Researcher: The target is a PepSY domain-containing protein from Ignavibacteria, possibly just one domain of it, and the binder is a nanobody.

Target sequence: MTALKTLLLLTFVCCININAQFDIDKIMTIEFSSSSQEIKNLYQNITWEEKSSERGSSLSYYDWLEPNSLRISFSFNTKNEMTIKSITNGKRNETDAKKVFEQIKALAQNKLGKKFEEKSFFGVDLKIWKSDPRFDVLLTTKDDRASLVIAKKGSLPMI

Starting nanobody: QVQLVESGGGLVQAGGSLRLSCGASGTLLFVLSEGWYRQASGKQRELVASIFFDGSIKYADSVKGRFTISRDNAKNTVYLQMNSLKPEDTAVYYCKADELTDFGLASYWGQGTQVTVSS

Predicted structure:
Amino acid sequence: MTALKTLLLLTFVCCININAQFDIDKIMTIEFSSSSQEIKNLYQNITWEEKSSERGSSLSYYDWLEPNSLRISFSFNTKNEMTIKSITNGKRNETDAKKVFEQIKALAQNKLGKKFEEKSFFGVDLKIWKSDPRFDVLLTTKDDRASLVIAKKGSLPMI
Amino acid sequence: QVQLVESGGGLVQAGGSLRLSCGASGTLLFVLSEGWYRQASGKQRELVASIFFDGSIKYADSVKGRFTISRDNAKNTVYLQMNSLKPEDTAVYYCKADELTDFGLASYWGQGTQVTVSS
Repeated sequence: MTALKTLLLLTFVCCININAQFDIDKIMTIEFSSSSQEIKNLYQNITWEEKSSERGSSLSYYDWLEPNSLRISFSFNTKNEMTIKSITNGKRNETDAKKVFEQIKALAQNKLGKKFEEKSFFGVDLKIWKSDPRFDVLLTTKDDRASLVIAKKGSLPMI
Repeated sequence: QVQLVESGGGLVQAGGSLRLSCGASGTLLFVLSEGWYRQASGKQRELVASIFFDGSIKYADSVKGRFTISRDNAKNTVYLQMNSLKPEDTAVYYCKADELTDFGLASYWGQGTQVTVSS
């Protein structure tokens, strides 16, 4: 009895760990000093999408926050320094964007509190958290997109 | 994907006025700034006016009090009202937008519109 219960518990824990949902605390605690390889070492069984341009590079993957798909991205400048972490809706349509927006809004408010600035600019409504000395957080949605952006302090100088 | 298109340039006498427009095709989500730059023949491109997502506005010293930047959010259009034009305002004028995308910061430039101010 005891050995079988232990095996079942271990199997259950392993299945949960293999299919663990998106964890905002993991994203928030990844340091901006992390390299692409160091980020990859924090994950298992991830299909990474990597892109490069004249402005830098990005490292992205799909995750989920039941029942919705998410896209998680880490963006690097031309010196290979991470400046942006982002969480967006994985499926690009208005219905999924609205659902994901409510989820990431709740997570952001739970993690960062309800003291945020609200602005409407370029036809887009924004919620902005600026109190942490390490980063700024921007939350927005429009059309088929919902986005939570965590920007290294100083990387968006107009904020 | 996103295209910026300037219009409203042309030839005008000194002391005259022009209004430049910049429209965007496609959807911009996290626009951090939009602005106008100009490049006179043989010179580097310089900032003329910018409007930032927090509503703040910046002008080059040479145009303060004469030029006004504004935005119509419903039309997704940025304007530059240029009054009391001088020959030294002669340049190609470009609009620029900076967007924070899923893949980092992206900048978009228009093709430019010629402004020529005759004495």

Where does the nanobody sit?

Modeller: Across a set of strands and adjoining loops, where hydrophobic side chains mix with serines, threonines and basic residues. All structures and outcomes here are computed predictions, and none is measured. Numbering runs sequentially along each chain, with no antibody scheme. Each variant is compared with the parent sequence, meaning the best design so far.

Researcher: The binder's Phe30, in CDR1, rests on the target's Leu126, Thr140 and Ser147. Is predicted binding gained or reduced with F30G?

Modeller: Reduced, and the variant has no reliable docked position. Glycine probably leaves bare a patch of strands that the ring covers. Phe30 stays.

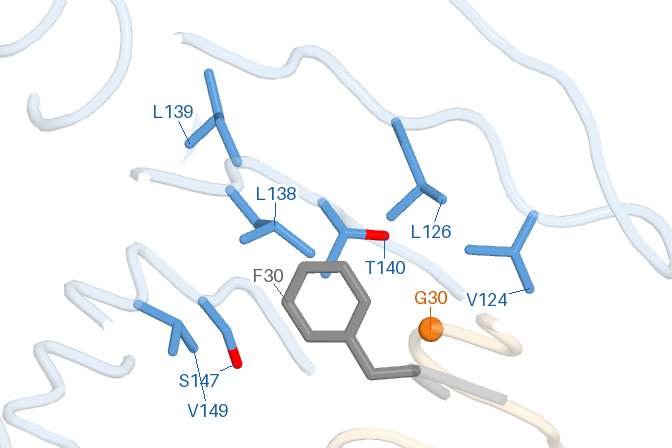
F30G near target Leu126, Thr140 and Ser147, with the old side chain gray, the new one orange and target residues blue. In every panel, a dashed line is a polar contact in that particular model; some don't hold up in repeat predictions, and the text doesn't count them.

Researcher: The binder's Thr27, in CDR1, hydrogen-bonds to target Asp143, and the backbone of Gly104, in CDR3, to target Ser75. Does T27S with G104S compromise recognition?

Modeller: Yes, predicted recognition is compromised. The pose is too uncertain to read contacts from, and either substitution could be responsible. Neither is kept.

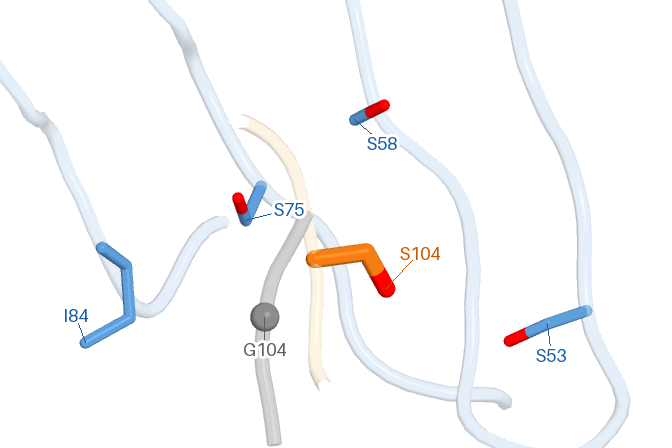
G104S beside target Ser53, Ser58, Ser75 and Ile84.

Researcher: The binder's Val31, in CDR1, touches target Phe122. Its Phe53, in CDR2, lies against target Phe121, Leu126, Ile128, Met158 and Ile159. What would you anticipate from V31L with F53I?

Modeller: An improvement in predicted binding, so this becomes the parent sequence. Leu31 keeps the Phe122 contact, Ile53 meets Phe122 and Leu126, and the binder's Phe52 picks up target Pro157. Aliphatic side chains may fit better around Phe122, though this variant cannot divide the credit.

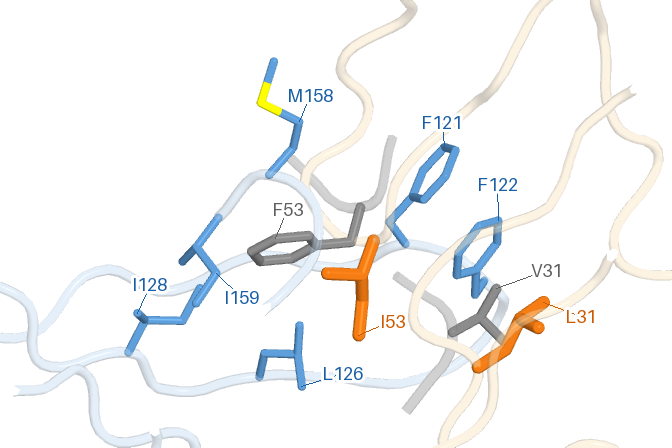
V31L and F53I among target Phe121, Phe122, Leu126 and Met158.

Researcher: The binder's Leu32, in CDR1, leans on target Pro157. Briefly, how does L32A change binding?

Modeller: It erodes predicted binding. Alanine still touches Pro157, and other binder residues even gain contacts, so the contacts alone don't explain it. Perhaps a methyl group buries too little surface against this hydrophobic loop. Leu32 stays.

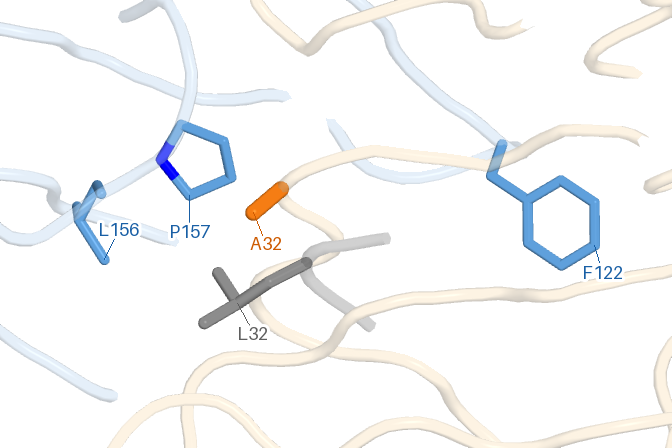
L32A beside target Leu156 and Pro157.

Researcher: The binder's Leu29, also in CDR1, sits against target Arg145. What does L29F do to affinity?

Modeller: It leaves predicted affinity about where it is. The ring reaches both Lys142 and Arg145 on the target. Their long, flexible side chains can probably accommodate either hydrophobic shape. The parent sequence keeps leucine.

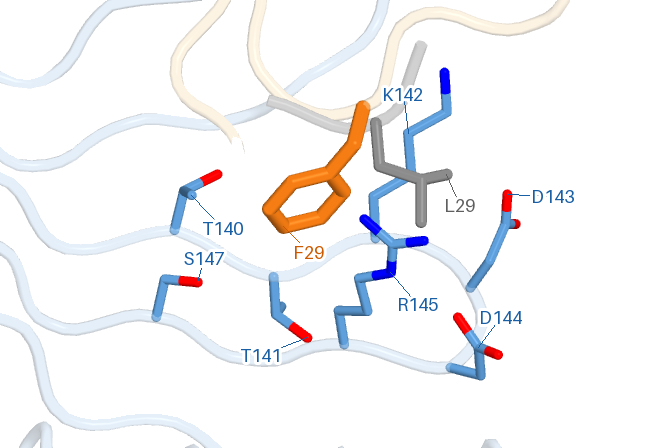
L29F near target Thr140, Lys142 and Arg145.

Researcher: The binder's Leu31 contacts target Phe122, and Leu105, in CDR3, contacts target Arg55 and Ile84. Is L31H with L105V bad news for binding?

Modeller: Yes, predicted binding suffers, and the pose shifts. His31 meets Phe121 and Phe122, while Val105 only grazes the target's Ser155 to Pro157. The binder's Asp102 also loses its salt bridge to target Arg92. A more polar residue against the aromatic rings could be the cost, as could the shorter reach of valine. Both substitutions are dropped.

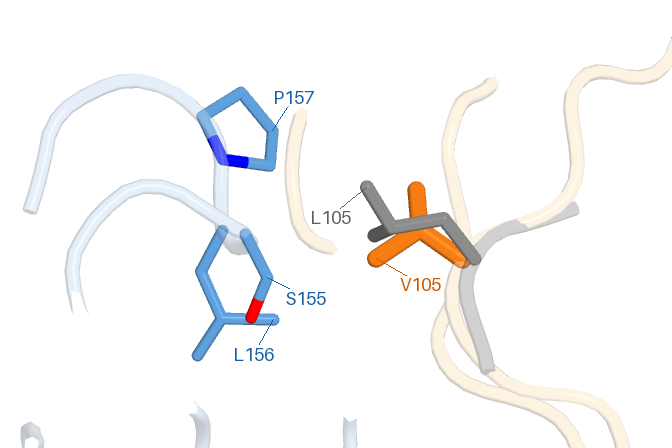
L105V near target Ser155, Leu156 and Pro157, with the old binder laid onto the new pose.

Researcher: The binder's Phe52, in CDR2, covers target Pro157 and Met158. Is predicted binding gained or reduced with F52W?

Modeller: Neither; it is essentially unchanged. Trp52 leaves those residues and just brushes target Phe122, while the binder's Ile53 gains target Phe121. This suggests that ring contacts from position 52 are dispensable. The parent sequence stands.

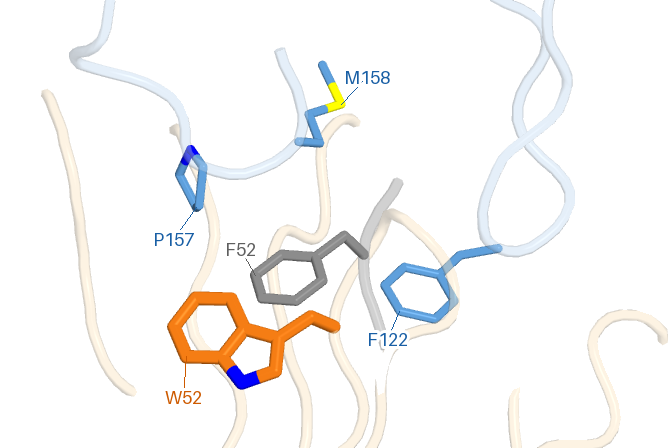
F52W with target Phe122, Pro157 and Met158.

Researcher: The binder's Asp102, in CDR3, forms salt bridges with target Arg92 and Arg145, touches target Arg71, and hydrogen-bonds through its backbone to target Ser73. Does D102N compromise recognition?

Modeller: Yes, recognition is predicted to weaken. Asn102 loses those bonds and only skims the target's Arg71, Ser73 and Ser86. Asparagine is similar in size but neutral, so negative charge probably matters among these arginines. Asp102 stays.

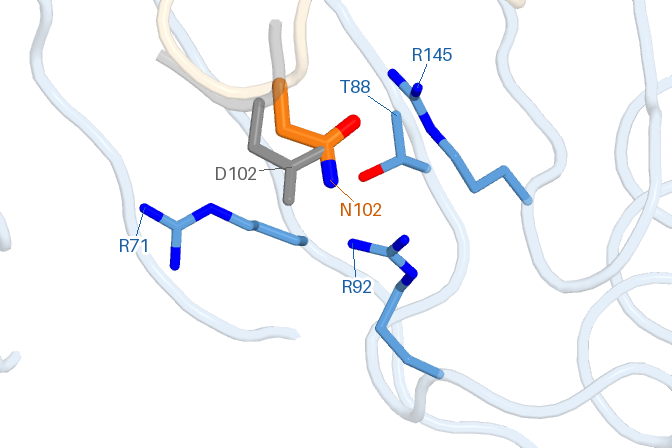
D102N amid target Arg71, Thr88, Arg92 and Arg145.

Researcher: The binder's Gly55, in CDR2, has only glancing contact with target Phe121. What outcome would you expect from G55K?

Modeller: A decline in predicted binding. Lys55 and Ile53 both now lie against Phe121, but the binder's Phe52 loses target Pro157. That trade doesn't clearly explain the result; the CDR2 turn may need glycine's backbone freedom. Gly55 stays.

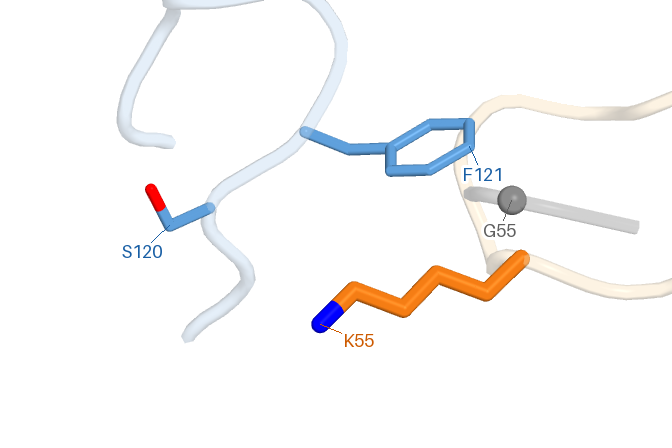
G55K beside target Ser120 and Phe121.

Researcher: Back to the binder's Gly104, with its backbone hydrogen bond to target Ser75. How does G104Q change binding?

Modeller: It leaves predicted binding roughly as is. Gln104 hydrogen-bonds to target Ser53 and the backbone of Ser57, and the binder's Phe103 takes over the Ser75 bond while losing target Lys51. This serine-rich surface seems able to accept a long polar side chain, with gains and losses cancelling. The parent sequence keeps glycine.

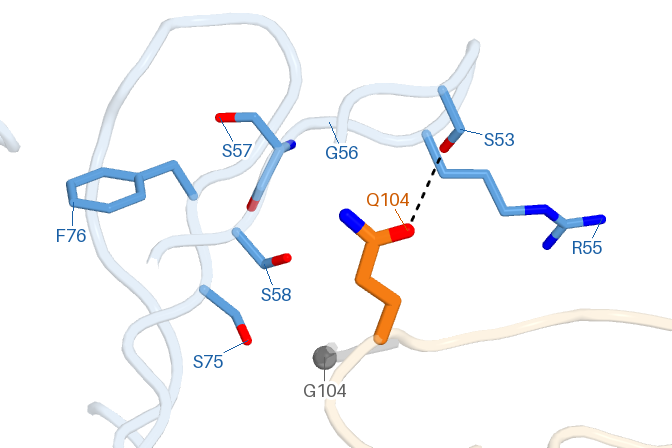
G104Q near target Ser53, Ser57 and Ser75.

Researcher: The binder's Ser56, in CDR2, is at the very edge of contact with target Met158, and Gly104 still bonds to Ser75. What does S56W with G104S do to affinity?

Modeller: It reduces predicted affinity sharply, leaving no trustworthy pose. Both variants containing G104S lose their pose, which makes it a suspect, but it never appears alone, and glutamine is tolerated there. The bulky tryptophan could also be responsible. Neither is kept.

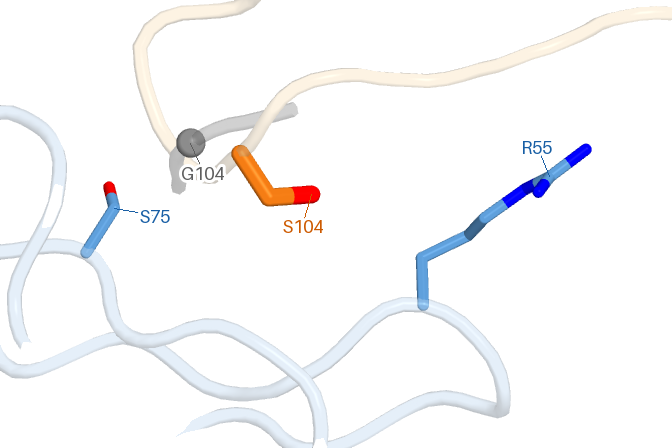
G104S with target Arg55 and Ser75.

Researcher: Returning to the binder's Phe52, which lies over target Pro157 and Met158, is F52A bad news for binding?

Modeller: No, good news: predicted binding rises, and this becomes the parent sequence. Ala52 still touches Met158, which the binder's Leu32 now reaches too. In CDR3, Asp102 gains a backbone hydrogen bond to target Ser75, though it loses the Arg92 salt bridge. With phenylalanine and tryptophan about equal, removing the ring altogether may let neighbouring residues settle closer.

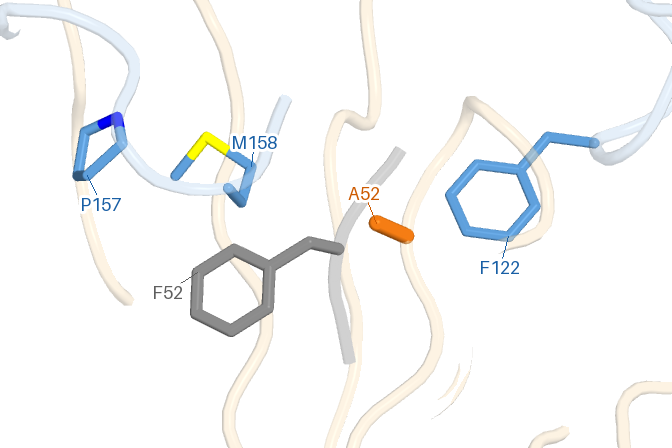
F52A with target Phe122, Pro157 and Met158.

Researcher: The binder's Phe103, in CDR3, spreads over the target's Lys51 to Ser53 and Arg55 to Ser57. Is predicted binding gained or reduced with F103L?

Modeller: Reduced. Leu103 covers a smaller patch, at Lys51, Ser57 and Ser58, and the binder's Leu105 loses target Met158. A new salt bridge from Asp102 to target Arg71 doesn't make up for it. A flat ring probably suits this stretch of mostly small residues better than a branched chain. Phe103 stays.

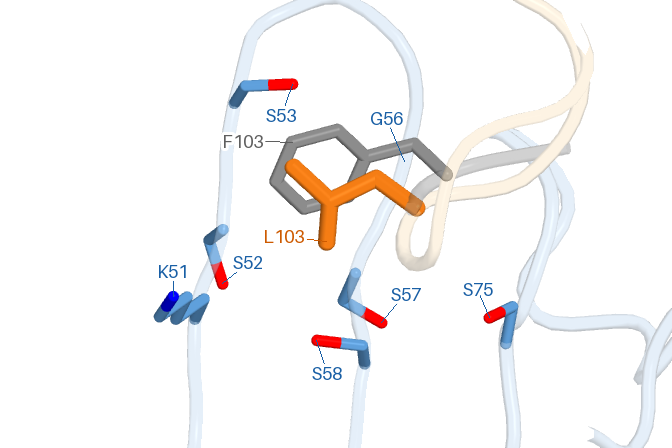
F103L near target Lys51, Ser53, Gly56 and Ser57.

Researcher: The binder's Ile53 touches target Phe122 and Leu126. Does I53F, which restores the starting residue, compromise recognition?

Modeller: Yes, predicted recognition is compromised. The ring reaches the target's Phe121, Leu126, Ile128 and Ile159 but gives up Phe122, and the binder's Phe103 loses target Ser52 and Ser53. The extra bulk may disturb how the rest of the nanobody sits. This isolates position 53 and favors keeping isoleucine, while V31L's own contribution remains unknown.

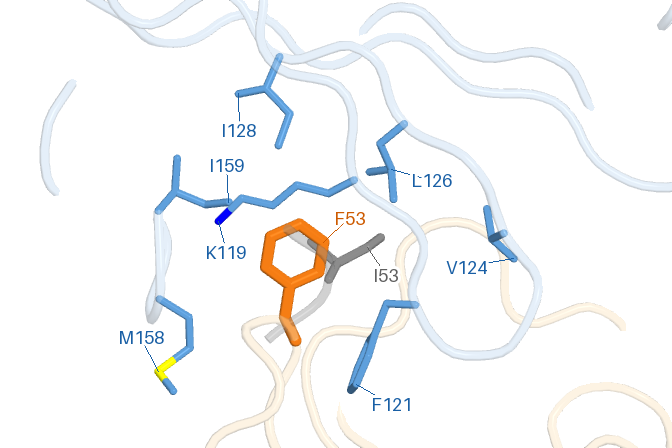
I53F among target Phe121, Leu126, Ile128 and Ile159.

Researcher: The binder's Glu34, in CDR1, makes only slight contact with target Phe122. What would you anticipate from E34M?

Modeller: An improvement in predicted binding, making this the parent sequence. Met34 settles against Phe122. The binder's Leu29 also gains target Thr140 and Thr141, and Leu32 gains target Ile159. A flexible, nonpolar side chain is probably a better neighbour for the aromatic ring than a carboxylate, which is costly to strip of water.

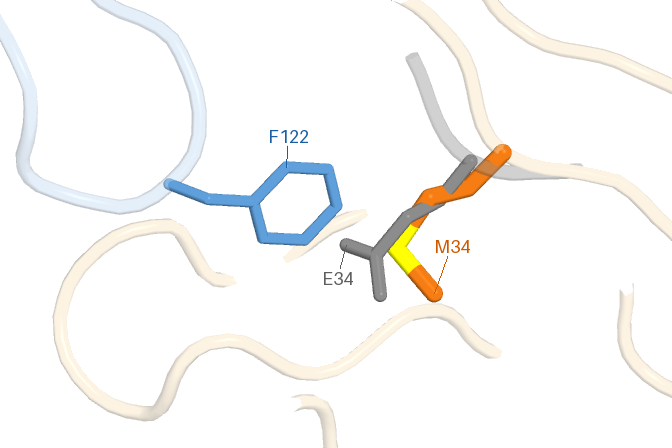
E34M beside target Phe122.

Researcher: Which design is best overall?

Modeller: The one carrying V31L, E34M, F52A and F53I. It is predicted to bind far better than the starting nanobody, although its modelled interface is only moderately confident.

Final sequence: QVQLVESGGGLVQAGGSLRLSCGASGTLLFLLSMGWYRQASGKQRELVASIAIDGSIKYADSVKGRFTISRDNAKNTVYLQMNSLKPEDTAVYYCKADELTDFGLASYWGQGTQVTVSS

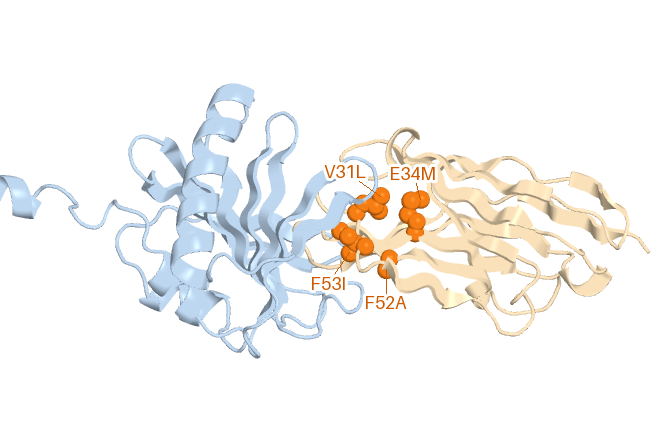
The whole final complex, with the target pale blue, the binder pale orange and side chains that differ from the start as orange spheres.

Researcher: What does this target want from a binder?

Modeller: The predictions favor well-fitted hydrophobic contact over sheer size. Around the target's Phe121 and Phe122, that means the binder's Leu31, Met34 and Ile53. On the strands at Leu126 and Thr140, it means Phe30, with either leucine or phenylalanine beside it at 29. Against the loop from Leu156 to Ile159, they favor leucine at 32 and a small alanine at 52.

In CDR3, they favor a flat ring at 103 over the target's Lys51 to Ser57, and aspartate over asparagine at 102, although its salt bridges vary between models and are absent from the final one.

They argue against shrinking binder positions 30, 32 or 103, putting phenylalanine at 53 or lysine at 55, and returning glutamate to 34. L31H with L105V, and G104S with either T27S or S56W, are disfavored only as pairs.